Nanobody design against a Thiodiazotropha diguanylate cyclase

Target, a diguanylate cyclase from Thiodiazotropha (possibly a single domain): MEQAIHQANRTNTAFTLIIMDVDHFKKINDELGHEIGDQVLMQLGIFLKGFLRSSDKIFRIGGEEFLILLYNTDEASSIDIAEEIRKGIEDLSLIPDRTVTVSIGVAGLSSVRDWKQWMNVCDKSLYEAKNLGRNRVVACEG

Starting nanobody, numbered sequentially along the chain: QVQLVETGGGLVQPGGSLRLSCTASGFTSDTRFATWYRQAPGKQRELVAVIIFKGGSTNYTDSVRGRFTISRDNTKNMVYLQMNSLKPEDTAVYYCNVSKAKSWGQGTQVTVSS

A model of the two together, with the target as the first chain:
């Protein structure tokens, strides 16, 4: 992540951070067990990586959160990508008779100066997505 | 309503190959991706492969990466899973699914045994 900030400053390359969280994941674990919950996360990782280019990075953090770094992708394009991911996950058949959804925060690097600030802005957008009713994308205003 | 039919399964020896086919009656311009899952006896159904129609991007679960290839023929509304270097642990019923499909086909049995 620090390398992305340095590269953006040197080359004027756009980077965008996406943080997503599985909606109601505790309920999935409580009702179906941790083994099924772990399978959901593993399968989401496989699905998400199918959307990403080799230059993009994906990390799993905090148990049920995914962090995605989009290389050379501005915030507006990243919002479109995040919506395609959100819709794709909603349409995916991860659990019989249950729809799994995600909430997504998006933040472009052009509006922030360091990694900690960038994470904090994106995390606030994710928090807002959850407060607005989940299963949605919220982007920060830069 | 999407109807899914999987074919191409069978009995093969370890190291052998099979090509699975998936016909979905509900393929539309709105269909965005296709998947293959498998379910071994006594286990949960697991995602094996995904193809994103726009751009043709693919990904696989680690146990099959390099051995299995998912592909699509958009002119025939067909999705395939080419399975090479098959192992006994690949034995399962294989199911395809497409975006927005909420039901499953009957699947096709793959058995890898010497």
């Amino acid at each position: 992540m620090e390398q992305a900030i340095h590269q953006a400053n040197r080359t004027n390359t756009a980077f965008t951070l996406i943080i997503m969280d599985v909606d109601h994941f505790k309920k999935i674990n409580d009702e179906l067990g941790h083994e099924i919950g772990d399978q959901v996360l593993m399968q989401l990782g496989i699905f998400l990586k199918g959307f990403l280019r080799s230059s993009d990075k994906i990390f799993r953090i905090g148990g049920e959160e995914f962090l995605i770094l989009l290389y050379n992708t501005d915030e507006a394009s990243s919002i479109d990508i995040a919506e395609e991911i959100r819709k794709g996950i909603e349409d995916l058949s991860l659990i019989p008779d249950r729809t799994v959804t995600v909430s997504i925060g998006v933040a472009g690097l052009s509006s922030v100066r360091d990694w900690k600030q960038w994470m904090n802005v994106c995390d606030k957008s994710l928090y807002e997505a959850k407060n607005l009713g989940r299963n949605r994308v919220v982007a920060c205003e830069g | 309503q999407v109807q899914l039919v999987e074919t191409g399964g069978g009995l093969v020896q370890p190291g052998g190959s099979l090509r699975l086919s998936c016909t979905a009656s509900g393929f539309t311009s709105d269909t965005r991706f296709a998947t293959w899952y498998r379910q071994a006896p006594g286990k949960q159904r697991e995602l094996v492969a995904v193809i994103i129609f726009k751009g043709g991007s693919t990904n696989y679960t680690d146990s099959v990466r390099g051995r299995f290839t998912i592909s699509r023929d958009n002119t025939k509304n067909m999705v395939y899973l080419q399975m090479n270097s098959l192992k006994p642990e690949d034995t399962a019923v294989y199911y395809c699914n497409v975006s927005k499909a909420k039901s499953w086909g009957q699947g096709t049995q793959v058995t890898v045994s010497s």

All structures and effects on binding described here were predicted by computation, not measured.

1. The first mutant was N59F, in CDR2. The binder's N59 hydrogen-bonded to the backbone of target I46 and lay against target K49. The replacement was expected to reduce affinity greatly, and no reliable binding pose emerged. Phenylalanine is bulkier than asparagine and cannot make that hydrogen bond; either difference could have mattered.

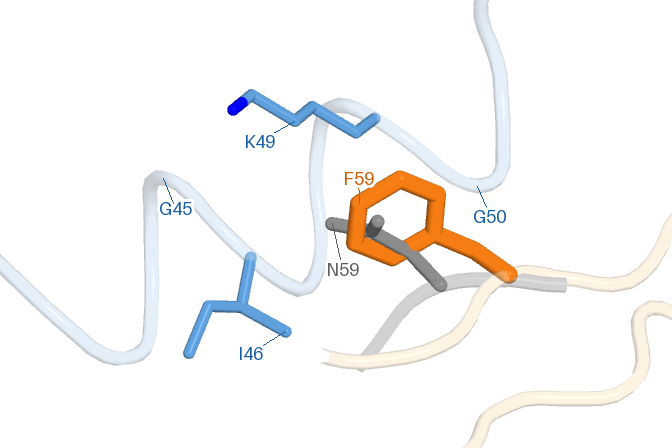
N59F near target G45, I46, K49 and G50, with the old side chain in gray, the new one in orange and the target's residues in blue. In every panel, a dashed line is a polar contact in that particular model; the text goes by what most predictions agree on, which may be fewer bonds.

2. F33Y added a hydroxyl to a CDR1 ring that rested on target F47, G88, D91 and L92. This mutant was predicted to bind more weakly than the starting design. Tyrosine kept those contacts and added hydrogen bonds to the backbone of G88, D91 and L92. Burying a hydroxyl means stripping away its water, a cost the new bonds may not have repaid.

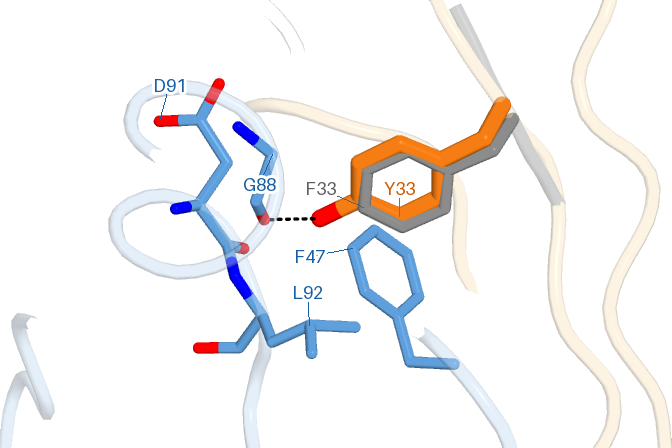
F33Y with target F47, G88, D91 and L92.

3. F33A cut the same ring back to a methyl group. Much weaker binding was predicted, and the nanobody could not be placed on the target with confidence. Alanine was probably too small to cover the surface between target F47 and L92.

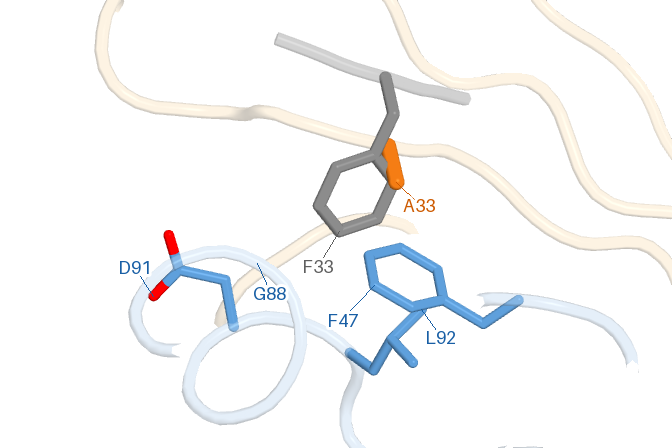
F33A with target F47, G88, D91 and L92.

4. N59Y replaced the asparagine that bonded to the target's I46 backbone with a ring bearing a hydroxyl. A large loss of affinity was expected, again without a dependable pose. Tyrosine can donate a hydrogen bond, but its donor lies much farther out than asparagine's and presumably could not stand in for it.

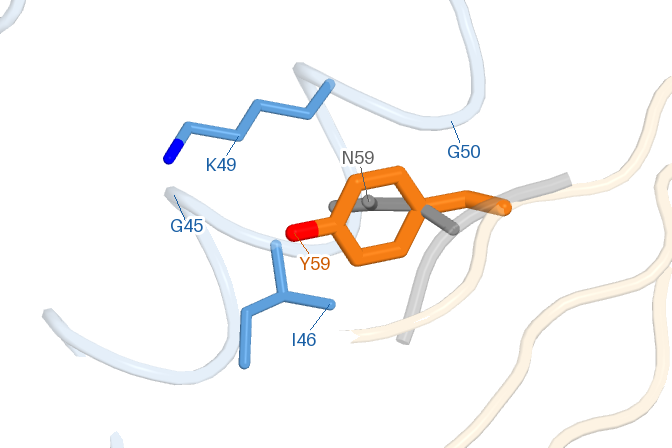
N59Y with target G45, I46, K49 and G50.

5. F33L put a branched aliphatic side chain in place of the ring lying on target F47, G88, D91 and L92. The mutant was predicted to bind far more weakly. Leucine still reached F47 and G88 but lost D91 and L92. Hydrophobicity alone seemed insufficient: the site apparently called for a broad, flat ring without a polar tip.

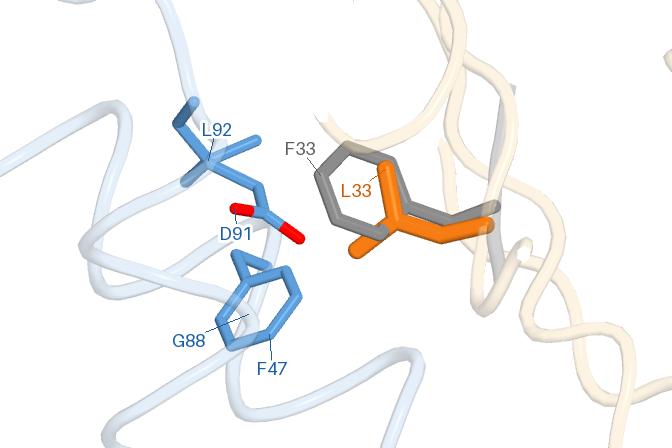
F33L with target F47, G88, D91 and L92.

6. R32Q removed a positive charge from CDR1. The arginine formed salt bridges with target E84 and D91, lay against K87 and hydrogen-bonded to its backbone. Predicted affinity was essentially unchanged, and the starting design remained the current lead. Glutamine only grazed target E84, K87 and G88. Salt bridges at a protein surface compete with water, which may explain why these seemed dispensable.

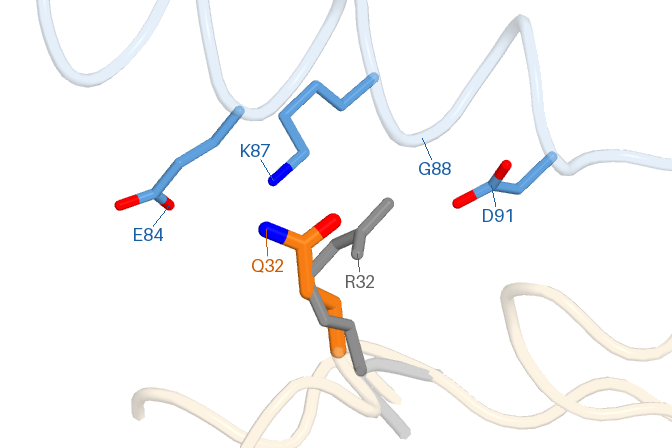
R32Q with target E84, K87, G88 and D91.

7. S57A, in CDR2, deleted the hydroxyl of a serine that hydrogen-bonded to the backbone of target G50. This replacement was expected to reduce affinity. Alanine made only faint contact with G50. As the two side chains are similar in size, the missing bond was the likeliest cause.

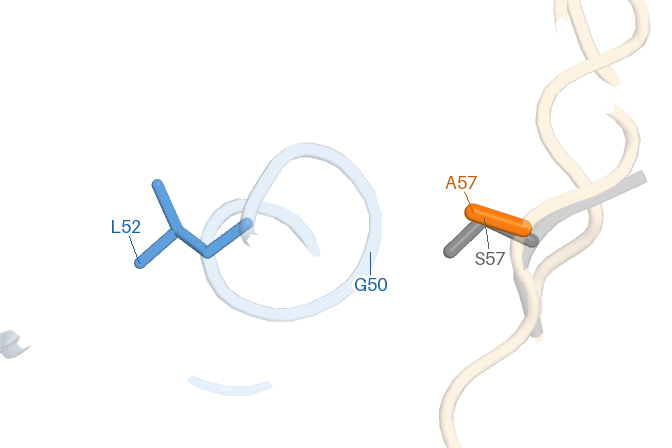
S57A with target G50 and L52.

8. I52F introduced a ring into CDR2, where the binder's isoleucine touched target F51. The mutant was predicted to bind more tightly and became the current lead. F52 spread across target F47, G50 and F51. The binder's N59 also settled against target I46 and G50, while its V50 lost contact with target F47. The larger ring probably covered this aromatic patch better, helped by the lack of a side chain at G50.

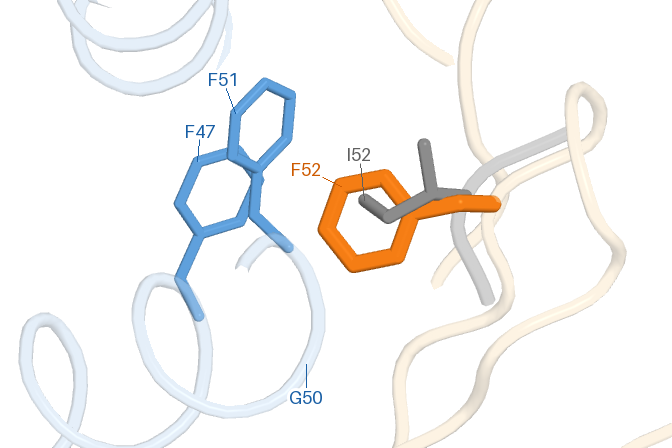
I52F with target F47, G50 and F51.

9. T35F, made on the I52F design, enlarged a CDR1 threonine that only brushed target L92. Predicted binding was much weaker. The ring did pack against L92, and the binder's Y37 gained a hydrogen bond to target Q43, but the backbone of binder L47 lost its own bond to Q43. The added bulk may have shifted the neighbouring framework on the target.

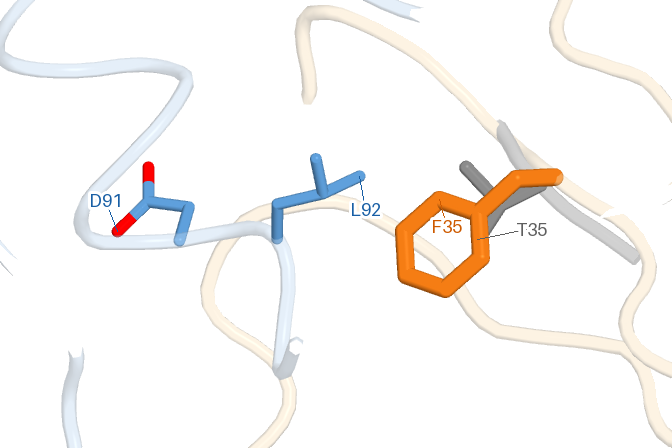
T35F with target D91 and L92.

10. F52Y added a hydroxyl to the ring covering target F47, G50 and F51. Relative to the current lead, it was expected to reduce affinity sharply. Tyrosine kept all three contacts and hydrogen-bonded to the F47 backbone. Binder R32, Q44 and V50 gained packing against target K87, Q39 and F47, respectively, but binder L47 lost its bond to target Q43. The contacts did not readily explain so large a drop, though this patch may have tolerated a buried hydroxyl poorly.

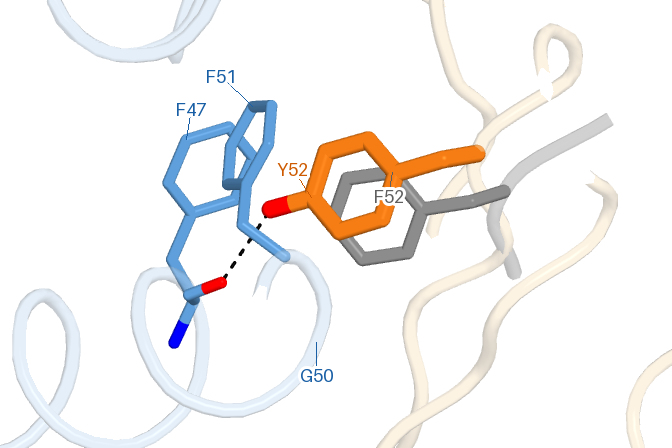
F52Y with target F47, G50 and F51.

11. S57H placed an imidazole ring where the serine bonded to the target's G50 backbone. The prediction was for weaker binding. Histidine scarcely met G50, although binder N59 regained contact with target K49. As with alanine, the bond to G50 was gone, suggesting that a polar side chain was of little use unless its geometry suited that backbone.

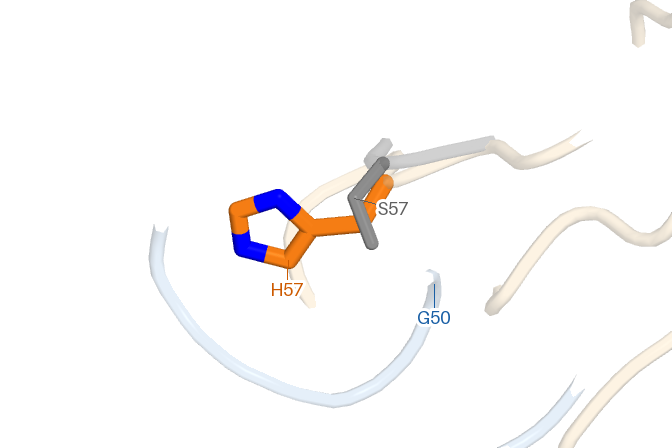
S57H with target G50.

12. N59W put tryptophan in place of the asparagine, which in the current lead bonded to the target's I46 backbone and packed against I46 and G50. This mutant was predicted to bind far more weakly, with no trustworthy pose. All three aromatic replacements had now behaved alike. The position probably needed a compact polar group close to the target helix, though these mutants could not separate crowding from loss of the bond.

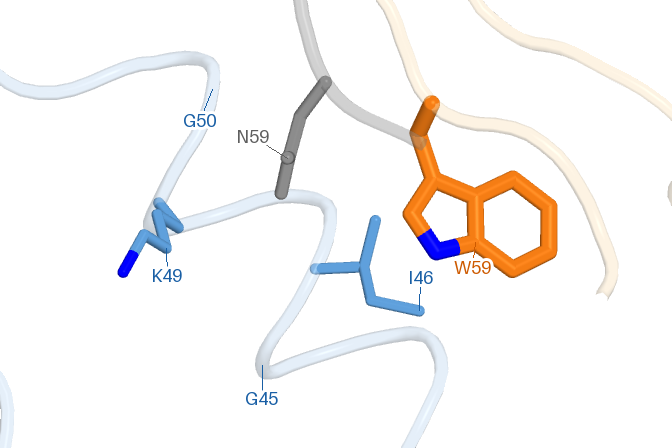
N59W with target G45, I46, K49 and G50.

13. G55R gave a long, charged side chain to a CDR2 position that had no consistent contact with the target. It was expected to enhance affinity, and I52F+G55R became the current lead. R55 hydrogen-bonded to the backbone of target F51 and L52 and lay against target R53. Arginine's reach and several donors probably suited the carbonyls exposed where the helix gave way to a loop, despite the positive charge on R53.

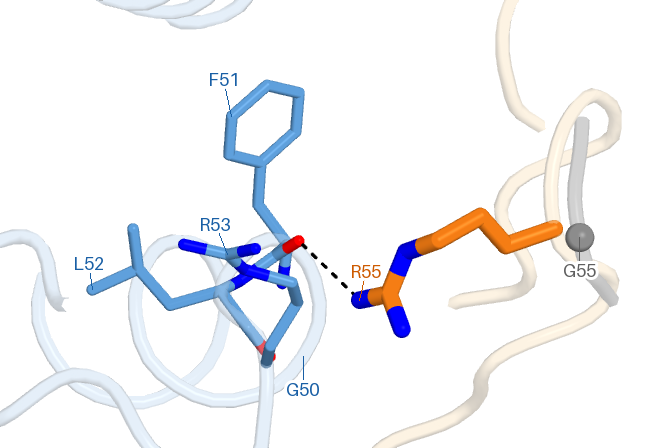
G55R with target G50, F51, L52 and R53.

14. T35L put leucine in place of the threonine at the edge of target L92. Weaker binding than that of the current lead was predicted. Leucine packed against L92, but binder Y37 lost both its packing and its hydrogen bond with target S93, and binder L47 lost its bond to target Q43. Both larger residues at position 35 thus appeared to gain a local contact at the framework's expense.

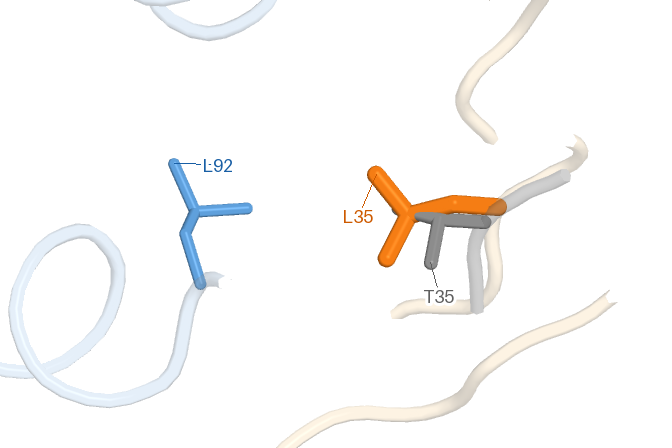
T35L with target L92.

15. R32K kept the charge of an arginine that, in the current lead, formed a salt bridge with target D91. No appreciable change in affinity was expected, and R32 was retained. Lysine made no lasting contact with the target. Together with R32Q, this suggested that the position contributed little.

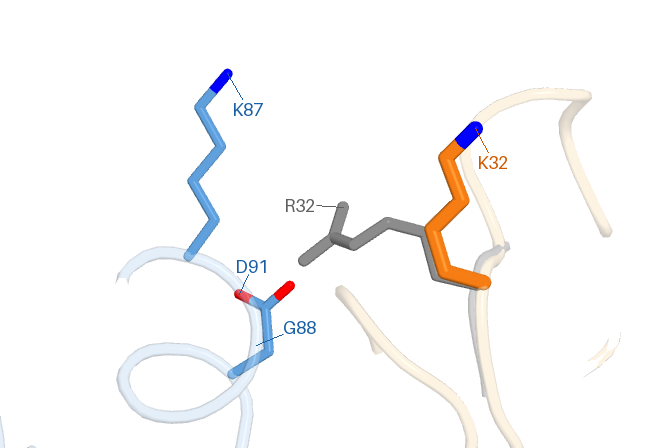
R32K with target K87, G88 and D91.

16. S57G removed the side chain that bonded to the target's G50 backbone. The mutant was predicted to bind about as tightly as the current lead and was not carried forward. Glycine bonded to G50 through its own backbone, perhaps because its flexibility allowed a closer approach. Binder R55 exchanged its bonds to target F51 and L52 for packing on F51 and a salt bridge with target D56, close to the like charge of R53. Across the position 57 mutants, predicted affinity seemed to follow the bond to G50, whichever atoms supplied it.

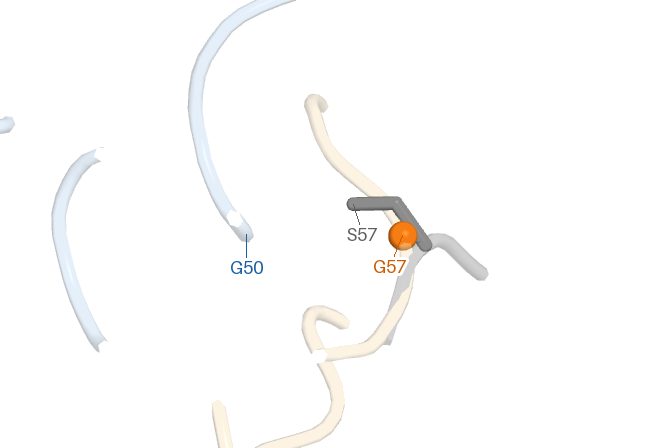
S57G with target G50.

The best design overall was I52F+G55R. It had a confidently modelled interface and was predicted to bind much more tightly than the starting nanobody.

Final sequence: QVQLVETGGGLVQPGGSLRLSCTASGFTSDTRFATWYRQAPGKQRELVAVIFFKRGSTNYTDSVRGRFTISRDNTKNMVYLQMNSLKPEDTAVYYCNVSKAKSWGQGTQVTVSS

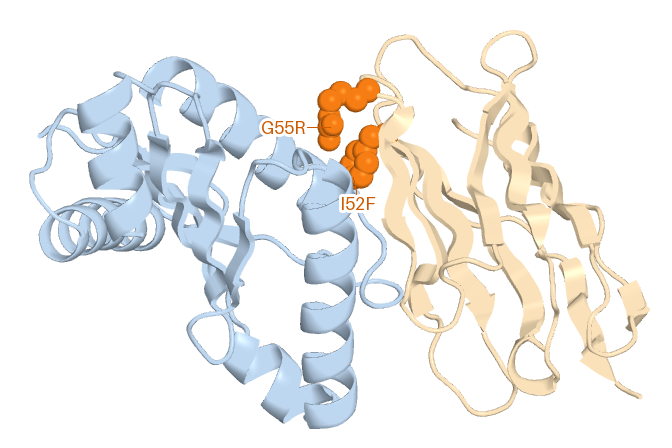
The final complex, with the target in pale blue, the binder in pale orange and the side chains that differ from the start as orange spheres.

For this target, the predictions favored two phenylalanines on the binder: F33 over target F47, G88, D91 and L92, and F52 over target F47, G50 and F51. Around them, they favored hydrogen bonds to the target's backbone, from a compact asparagine at 59 to I46, from serine or glycine at 57 to G50, and from arginine at 55 to F51 and L52. The binder's framework completed the modelled interface, with Y37 and W104 on target S93, Q44 on I36, and L47 on Q43 and I46; those framework residues were never replaced. Binder position 32 tolerated both glutamine and lysine.

The predictions argued against tyrosine at binder positions 33 and 52, smaller aliphatic residues at 33, aromatic rings at 59, alanine or histidine at 57, and bulky hydrophobic residues at 35. The last of these, like F52Y, came with loss of the bond between binder L47 and target Q43, so any new contact was best judged alongside what it disturbed elsewhere.